Designing a minibinder against a Nocardia anti-sigma factor

The target is an anti-sigma factor from Nocardia yunnanensis.

Target sequence: MESGEWDMIVDGAGVRARRHTGRVGLWVPAEASQLTILRAVTETVLLTADFTLDVVTDVRVALDEVATAIVLSAVPDGTIECEFVLDSGQVEVTVSAVTASGDVFAQNDFARHLLGAMTDTMRIAHENLDHQRGGYPLSVYFVRRT

Starting binder sequence: MSEEEKERFREFFRAVYEFLKVFRKLKNEGFDEDELKEELVKVFREFKKRYGFESGDREEIIAIVEYFARKDALYNPDGREFVDLMKEVIKEVL

In silico complex, binder last:
């Protein structure tokens, strides 16, 4: 009895259905021409996970703003790395790059406002100059909930 | 920013994005500036009714237009024309 019901009652705090909708990662060259690929993947990943068009749009806009800022501050041969973590009712996005500036959103109040409007949580981490990588490592993390 | 304020901004942002798509489609179809303005005025009036845009929203909508123009300039030099035309449309309707 317990083993059969235990299989149905896995989640530790009682019956908790854990939905794993996926984890998707990609990278593209940090070039304006490559942002089309990033946009298309973003839309496909979120629509496949059954997010609404409104949420898909908000995430795509936020990601595109971050990616554009990286392109404008790209180091030679730089890349944009992106990871989506999909769960029931939310998507988490992490964007990583090496940039020529230690603050790609400096003096850009509209970009900060846009990102705040399109996301529920956002964190931006700029690291110190990394001479081996030829620039400033950047990590941007944001969440959008339905 | 409250959830209501976020949703209102998202509505403005989506509306401007849709106008940019209409602008590009009509330019590709060969509409001149006067024809384009006339059609965009019609479309913006429908958006005004749908979303309840008022004259107090003008400045924020223009800021979004300027944002899209800056982004468009990365790929295409037509961004100035879009900004100038949309400012005229917004002034006429709002």
């Amino acid at each position: 009895m317990e083993s059969g019901e235990w299989d149905m009652i896995v989640d530790g705090a009682g019956v908790r259905a854990r939905r794993h909708t996926g984890r998707v990662g990609l990278w593209v060259p940090a070039e304006a021409s490559q942002l089309t690929i990033l946009r298309a993947v973003t839309e496909t990943v979120l629509l496949t996970a059954d997010f609404t068009l409104d949420v898909v749009t908000d995430v795509r806009v936020a990601l595109d703003e971050v990616a554009t800022a990286i392109v404008l501050s790209a180091v030679p041969d730089g890349t944009i790395e992106c990871e989506f973590v999909l769960d029931s009712g939310q998507v988490e996005v992490t964007v990583s790059a090496v940039t020529a500036s230690g603050d790609v959103f400096a003096q850009n109040d509209f970009a900060r406002h846009l990102l705040g409007a399109m996301t529920d949580t956002m964190r931006i981490a700029h690291e110190n100059l990394d001479h081996q990588r030829g620039g400033y490592p950047l990590s941007v993390y944001f969440v959008r909930r339905t | 920013m409250s959830e209501e304020e976020k949703e209102r901004f998202r509505e403005f942002f989506r509306a401007v994005y849709e106008f940019l798509k209409v602008f590009r489609k009509l330019k590709n179809e060969g509409f001149d500036e006067d024809e384009l303005k006339e059609e965009l005025v019609k479309v913006f009036r429908e958006f005004k009714k749908r979303y309840g845009f008022e004259s107090g929203d003008r400045e924020e909508i223009i800021a979004i237009v300027e944002y899209f123009a800056r982004k468009d300039a990365l790929y295409n030099p037509d961004g100035r024309e879009f900004v100038d035309l949309m400012k005229e449309v917004i002034k006429e309707v709002l």

All structures and outcomes here are computed, not measured, with each ranking reflecting a model's prediction of the interface.

Q: Trial 1 gives the binder tyrosine in place of Phe9, phenylalanine in place of Tyr17, aspartate in place of Lys21 and arginine in place of Lys71. How does it compare with the start?

A: It ranks higher and becomes the parent sequence. On the binder's first helix, Phe17 gains contact with the target's Arg60, Val61 and Asp64, and Asp21 forms a salt bridge with that arginine. Tyr9 retains only the target's His113 from a broader, largely hydrophobic patch. On the third helix, Arg71 preserves salt bridges to the target's Asp64 and Glu65. The new contacts plausibly help, but no edit can take sole credit.

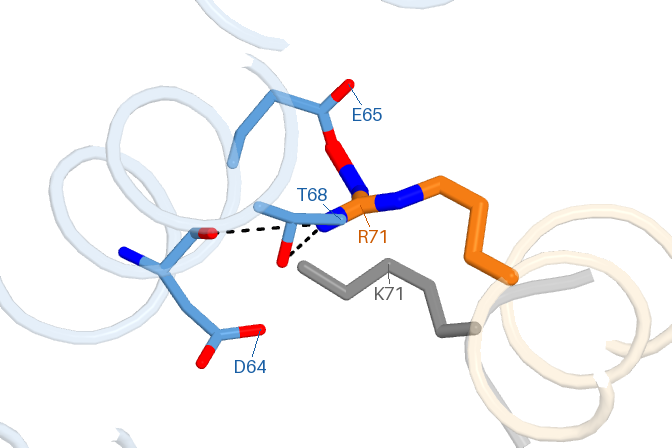
Arginine in place of Lys71 near the target's Asp64, Glu65 and Thr68, with the old side chain gray, the new one orange and target residues blue. Only one of the repeated predictions is pictured each time, with dashes for its possible hydrogen bonds; some don't hold up in repeat predictions, and the text doesn't count them.

Q: What happens in trial 2, with alanine in place of the binder's Lys6?

A: It ranks far lower. In the parent sequence, this first-helix lysine rests against the target's Ala117, hydrogen-bonds to the Thr119 backbone and pairs with Asp120. Alanine lacks the reach and charge for those bonds, which may explain why no reliable complex is predicted.

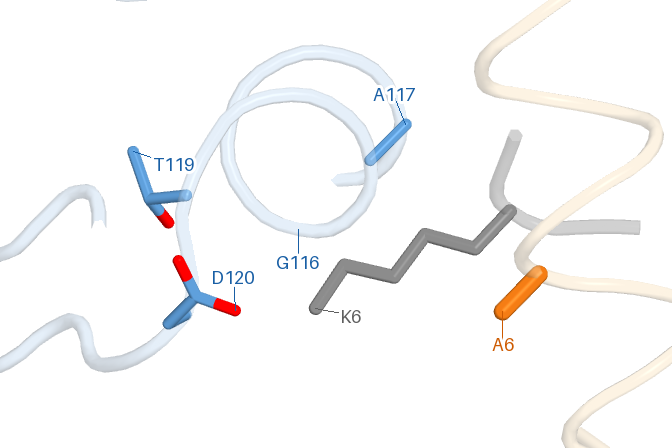
Alanine in place of Lys6, with the target's Gly116, Ala117, Thr119 and Asp120.

Q: Trial 3 puts phenylalanine in place of Tyr67, on the binder's third helix. What follows?

A: The ranking falls sharply. Removing the hydroxyl removes a hydrogen bond to the target's Glu65, though the ring still touches Glu65 and Phe110 and now reaches Ala111 and Leu114. The binder's Glu18 also loses the target's Thr57. These changes do not clearly explain so large a drop.

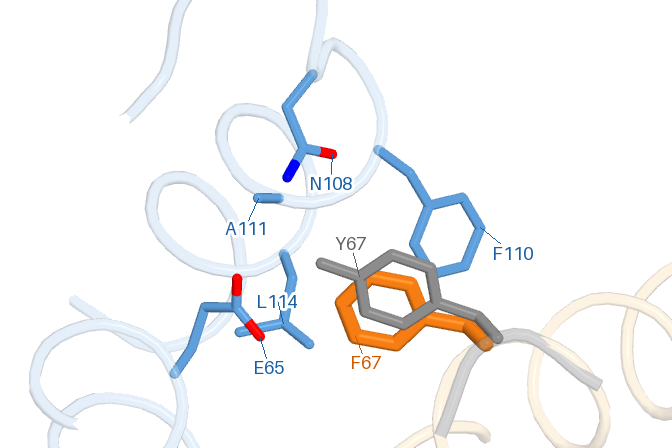
Phenylalanine in place of Tyr67, with the target's Glu65, Asn108, Phe110, Ala111 and Leu114.

Q: How does the binder fare in trial 4, with lysine in place of Arg14, aspartate in place of Arg24, leucine in place of Arg71 and valine in place of Tyr75?

A: It ranks much lower, and its placement becomes uncertain. In the parent sequence, Arg14 pairs with the target's Asp54 and Asp58, Arg71 pairs with Asp64 and Glu65, and the loop residue Tyr75 lies against Ala32 and Thr68. Disturbing these together may outweigh any benefit of removing Arg24's positive charge near the target's Arg39.

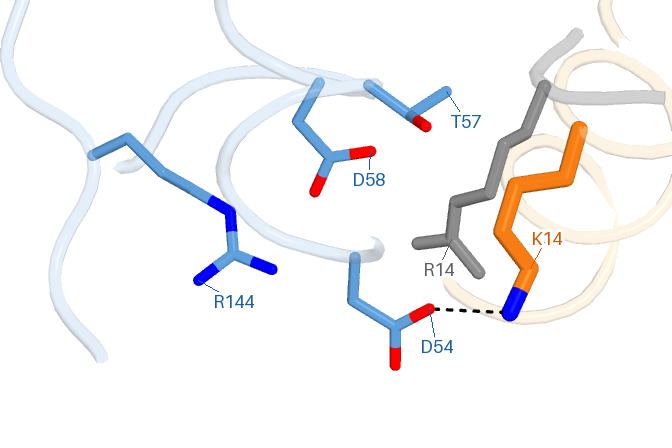
Lysine in place of Arg14, with the target's Asp54, Thr57, Asp58 and Arg144.

Q: Trial 5 combines valine in place of Phe17, asparagine in place of Arg24 and tryptophan in place of Phe68. Where does it rank?

A: Lower than the parent sequence. The smaller Val17 gives up the target's Arg60, Val61 and Asp64 for Thr57. Trp68, on the third helix, trades the target's Leu114 for Val61, and Asn24 makes no lasting contact. Either aromatic replacement could spoil the fit.

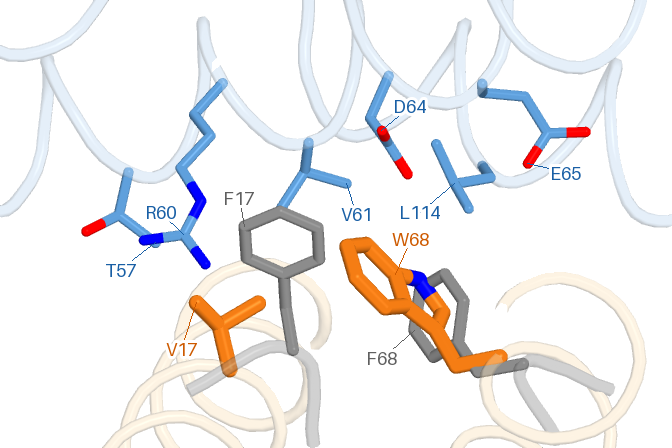
Valine in place of Phe17 and tryptophan in place of Phe68, with the target's Thr57, Arg60, Val61, Asp64, Glu65 and Leu114.

Q: What does glutamine in place of the binder's Arg14 do in trial 6?

A: It ranks far lower. The first-helix arginine lies along the target's Asp54 and Thr57 and forms salt bridges with Asp54 and Asp58, whereas neutral glutamine holds no steady contact. The binder's Arg10 also switches from the target's Asp120 to Asp58. This single edit suggests that the acidic patch needs arginine's reach and charge.

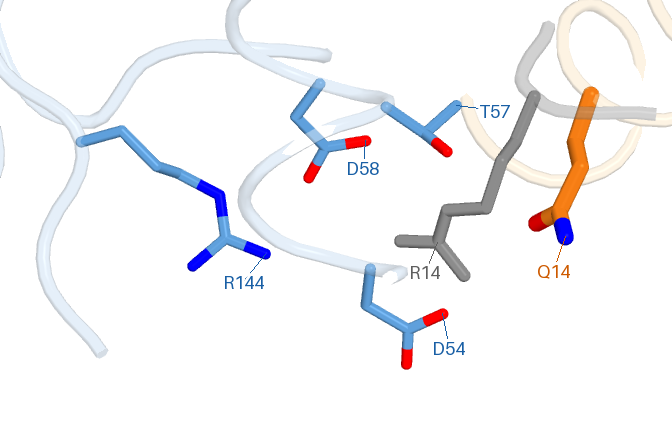
Glutamine in place of Arg14, with the target's Asp54, Thr57, Asp58 and Arg144.

Q: Trial 7 puts lysine in place of the binder's Arg71. What is the effect?

A: The ranking is about the same, and the parent sequence stays. Lysine keeps the salt bridges to the target's Asp64 and Glu65 and the contact with Thr68. Either positive side chain seems adequate, so trial 1's gain probably comes from its other edits.

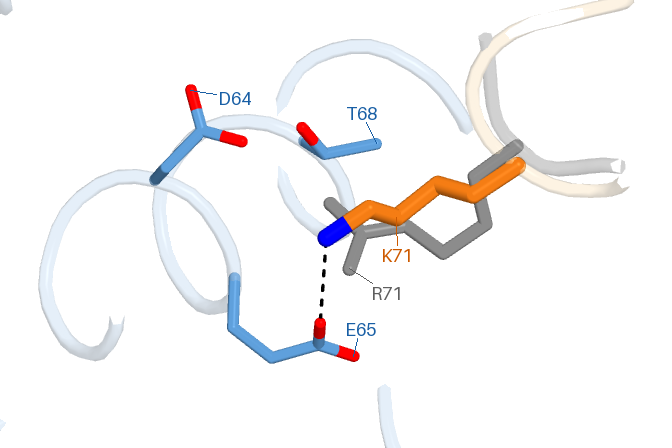
Lysine in place of Arg71, with the target's Asp64, Glu65 and Thr68.

Q: In trial 8 the binder takes tyrosine in place of Arg14, tryptophan in place of Arg24, lysine in place of Tyr51 and leucine in place of Arg71. What results?

A: A much lower ranking, with no dependable binding arrangement. Tyr51, on the second helix, only grazes the target's Asp54 in the parent sequence. The likelier cause is losing the positive charges at binder positions 14 and 71, which both face acidic target residues.

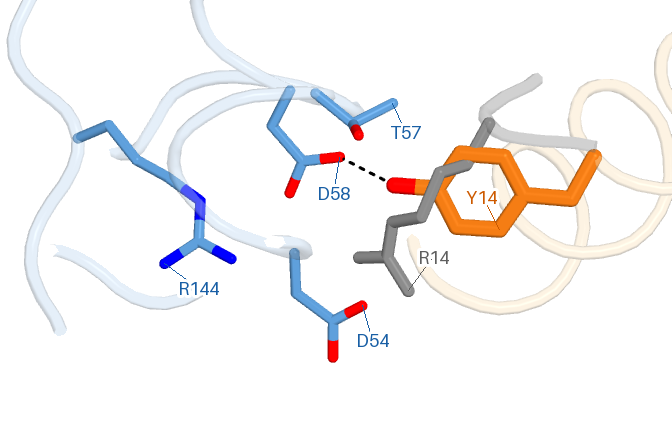
Tyrosine in place of Arg14, with the target's Asp54, Thr57, Asp58 and Arg144.

Q: How does trial 9 turn out, with lysine in place of the binder's Arg58, lysine in place of Tyr67 and arginine in place of Leu74?

A: It ranks roughly level and is not carried forward. Position 58 has no steady target contact either way, and Arg74, in a loop, loses leucine's contact with the target's Leu72. Lys67 gives up the target's Glu65 but keeps Phe110, which the binder's Phe68 now also touches. The hydrogen bond lost in trial 3 thus looks dispensable.

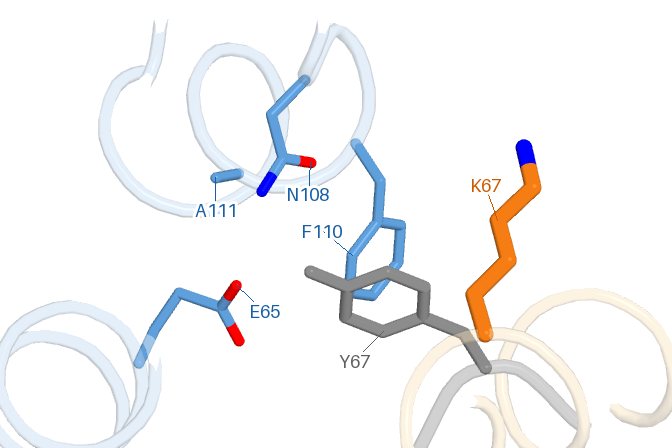
Lysine in place of Tyr67, with the target's Glu65, Asn108, Phe110 and Ala111.

Q: Trial 10 has tryptophan in place of Arg24, on the binder's first helix. Does the ranking move?

A: Hardly, so the parent sequence stands. The edit removes a positive charge near the target's Arg39, but tryptophan finds no lasting partner. That possible repulsion appears to cost little.

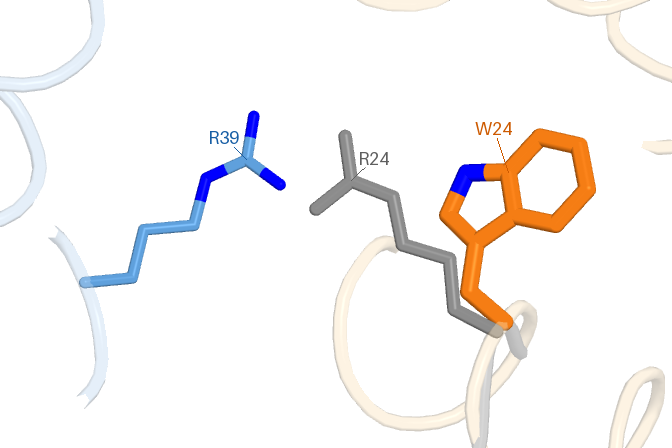
Tryptophan in place of Arg24, with the target's Arg39.

Q: What comes of trial 11, with alanine in place of Lys6, tyrosine in place of Phe17, aspartate in place of Glu18 and lysine in place of Arg71?

A: The design ranks lower. Ala6 only brushes the target's Ala117, the shorter Asp18 loses a hydrogen bond to Thr57, and Lys71 makes no salt bridges this time. Tyr17 keeps the ring's contacts and adds a hydrogen bond to the target's Asp64. Losing Lys6 is a likely contributor, though the contacts do not explain why the drop is milder than in trial 2.

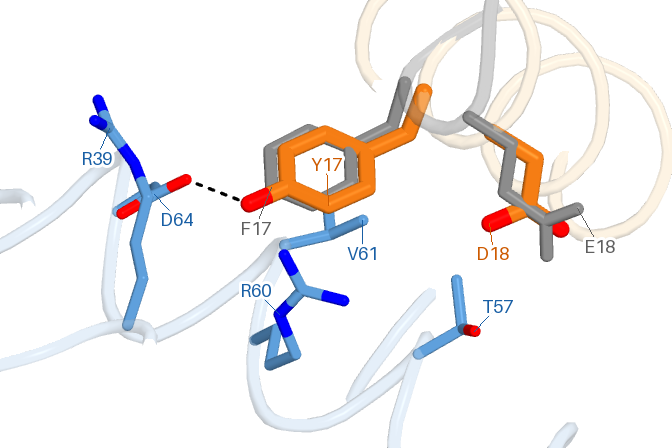
Tyrosine in place of Phe17 and aspartate in place of Glu18, with the target's Arg39, Thr57, Arg60, Val61 and Asp64.

Q: Trial 12 puts isoleucine in place of the binder's Phe68. How does it compare?

A: It ranks lower. Phenylalanine reaches the target's Leu114, while isoleucine makes no steady contact, and the binder's Phe17 loses the target's Arg60. Together with the tryptophan in trial 5, this suggests that shape matters here as well as hydrophobicity.

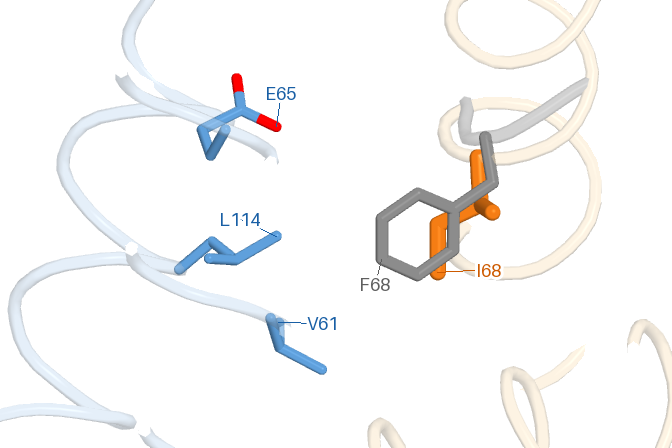
Isoleucine in place of Phe68, with the target's Val61, Glu65 and Leu114.

Q: And glycine in place of the binder's Tyr67, in trial 13?

A: The ranking is essentially unchanged, and the edit is not kept. Glycine loses the target's Glu65 and scarcely reaches Phe110. As in trial 9, the binder's Phe68 picks up Phe110, perhaps compensating. Since the whole side chain can go, phenylalanine's large drop in trial 3 cannot simply reflect a missing hydroxyl.

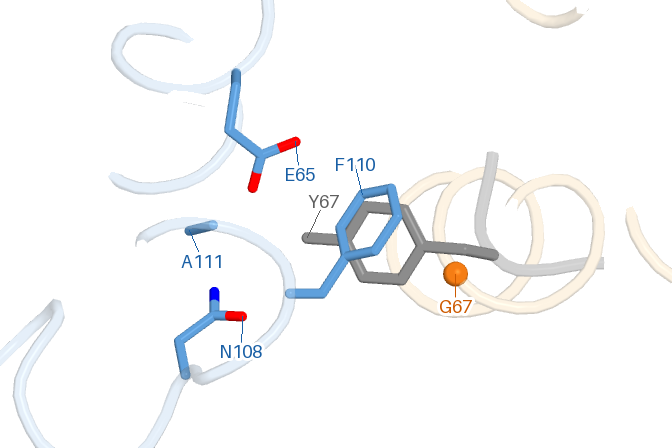
Glycine in place of Tyr67, with the target's Glu65, Asn108, Phe110 and Ala111.

Q: Trial 14 brings arginine in place of Lys6, valine in place of Arg10, tryptophan in place of Arg24 and methionine in place of Tyr67. What happens?

A: It ranks far lower, and the model cannot place the binder with confidence. In the parent sequence, first-helix Arg10 hydrogen-bonds to the backbone of the target's Ala117, lies against Met118 and Arg144, and shares Asp120 with the binder's Lys6. Short, nonpolar valine can supply neither the hydrogen bond nor the charge, making it a plausible but unproven cause.

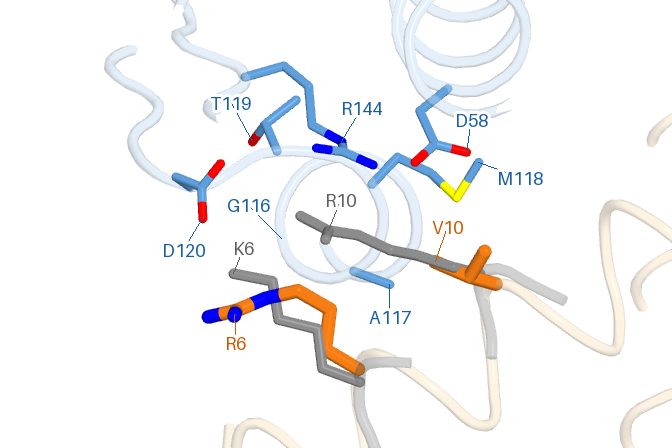
Valine in place of Arg10 and arginine in place of Lys6, with the target's Asp58, Gly116, Ala117, Met118, Thr119, Asp120 and Arg144.

Q: Where does trial 15 land, with leucine in place of Ile61 on the binder's third helix?

A: It ranks higher and becomes the parent sequence. Neither side chain steadily touches the target, so contacts do not explain the gain. Leucine generally suits helices better and may steady the binder's own fold.

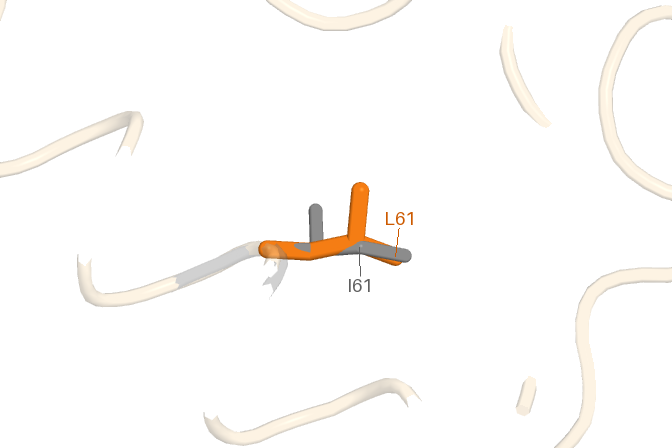
Leucine in place of Ile61, with no target residue near enough to draw.

Q: Trial 16 gives the binder's first helix phenylalanine in place of Tyr9, tyrosine in place of Arg10, histidine in place of Phe13 and valine in place of Phe17. What is the outcome?

A: The design ranks much lower. Phe9 regains the target's Phe110 and Leu114, but His13 keeps only Leu114 from a patch that also includes Phe110, His113, Ala117 and Met118. Val17 touches only the target's Val61, and Tyr10 hydrogen-bonds to Asp58 while losing the Asp120 salt bridge. Thinner packing and the lost charge may both contribute.

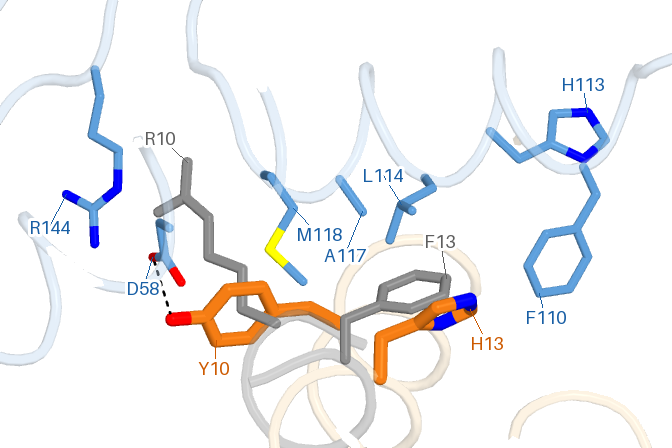
Tyrosine in place of Arg10 and histidine in place of Phe13, with the target's Asp58, Phe110, His113, Leu114, Ala117, Met118 and Arg144.

Q: How does trial 17 fare, with histidine in place of Arg10, tyrosine in place of Ala63 and tyrosine in place of Arg71?

A: It ranks far lower. Tyr63, on the third helix, makes fuller contact with the target's Phe110, and Tyr71 adds Leu72 and a hydrogen bond to Asn108. His10 hydrogen-bonds to the target's Asp58. However, the edits at 10 and 71 remove salt bridges to the target's Asp120, Asp64 and Glu65, and the new contacts apparently cannot make up for them.

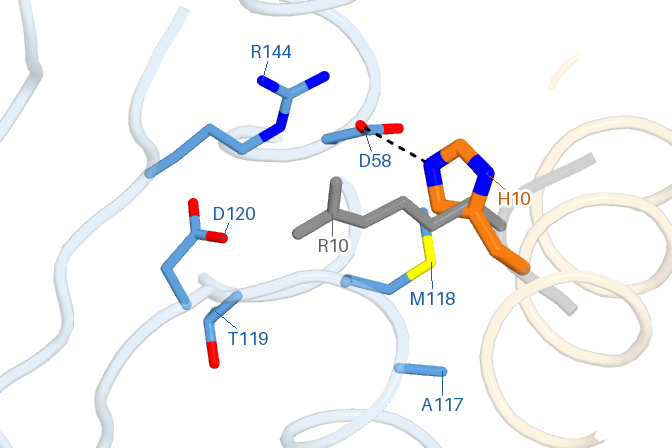
Histidine in place of Arg10, with the target's Asp58, Ala117, Met118, Thr119, Asp120 and Arg144.

Q: Trial 18 uses tyrosine in place of Phe13, leucine in place of Glu18 and arginine in place of Leu74. What follows?

A: It ranks higher, and all three edits enter the parent sequence. Tyr13 keeps the ring's packing and adds a hydrogen bond to the target's His113. Leu18 rests on the target's Thr57, where Glu18 has no steady contact after trial 15, and Arg74 maintains contact with Leu72. The binder's Tyr67 also gains a hydrogen bond to the target's Asn108. These additions plausibly help, but their shares cannot be separated.

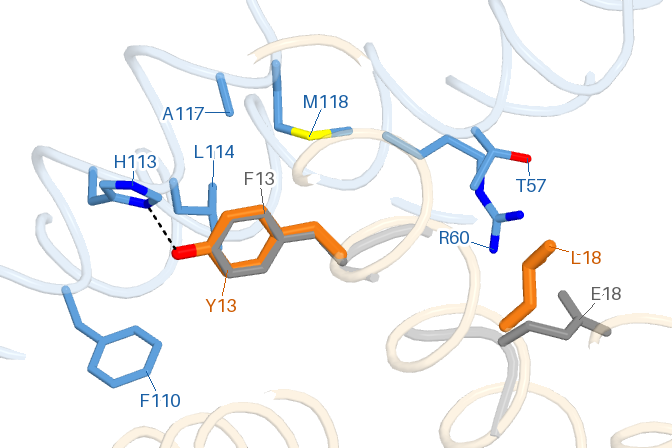
Tyrosine in place of Phe13 and leucine in place of Glu18, with the target's Thr57, Arg60, Phe110, His113, Leu114, Ala117 and Met118.

Q: What does trial 19 yield, with tryptophan in place of Tyr13, histidine in place of Asp21 and aspartate in place of the binder's Ile64?

A: The ranking drops far lower, and no trustworthy complex emerges. Tryptophan may crowd the patch around the target's Leu114, histidine lacks the negative charge that pairs with Arg60, and aspartate puts a charge where third-helix isoleucine meets the target's Phe110. Any of these could be responsible.

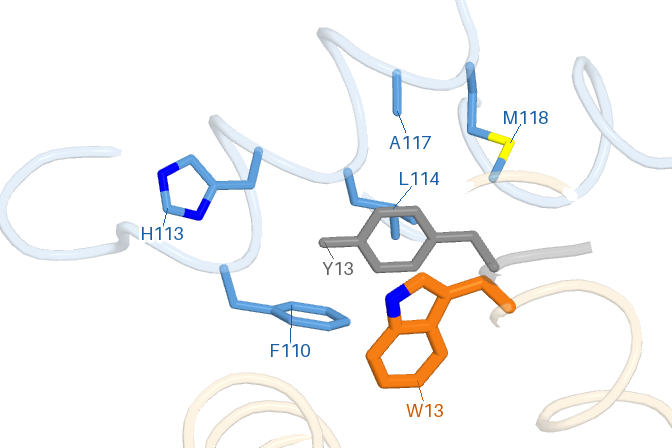
Tryptophan in place of Tyr13, with the target's Phe110, His113, Leu114, Ala117 and Met118.

The best design carries the edits from trials 1, 15 and 18. It ranks far higher than the start, and its interface is predicted with confidence.

Final binder sequence: MSEEEKERYREFYRAVFLFLDVFRKLKNEGFDEDELKEELVKVFREFKKRYGFESGDREELIAIVEYFARRDARYNPDGREFVDLMKEVIKEVL

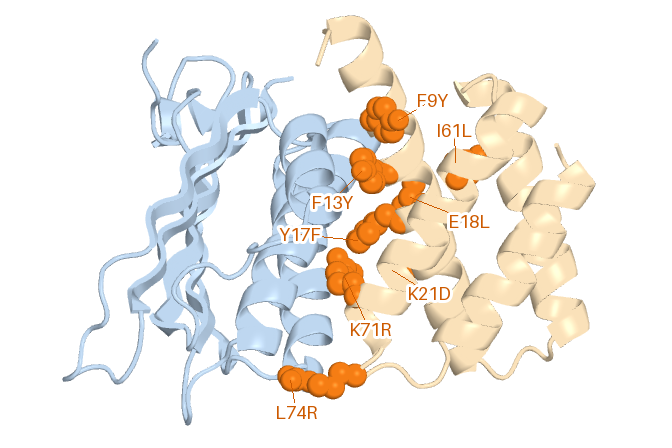
The whole final complex, with the target pale blue, the binder pale orange and side chains that differ from the start as orange spheres.

The predictions favor a binder that meets this target's acidic residues with long, positive side chains. Single edits support Lys6, by the target's Asp120, and Arg14, by its Asp54 and Asp58. Combined edits also point to Arg10, which shares Asp120, and a positive residue at 71 facing the target's Asp64 and Glu65, where lysine can stand in for arginine. The target's Arg60 appears to suit the opposite charge, supplied by Asp21.

Alongside these charges, the predictions favor fitted aromatic rings: tyrosine or phenylalanine at binder position 13 on the target's patch from Phe110 to Met118, Phe17 over its Val61, and Phe68 against its Leu114. Leu61 is preferred within the binder, and Leu18 is compatible with the target's Thr57. Position 24 accepts tryptophan, and position 67 tolerates glycine, though phenylalanine there ranks far lower. The modelled results argue against neutralizing the key positive side chains, shrinking or enlarging the rings at 13, 17 and 68, and trading salt bridges for extra packing.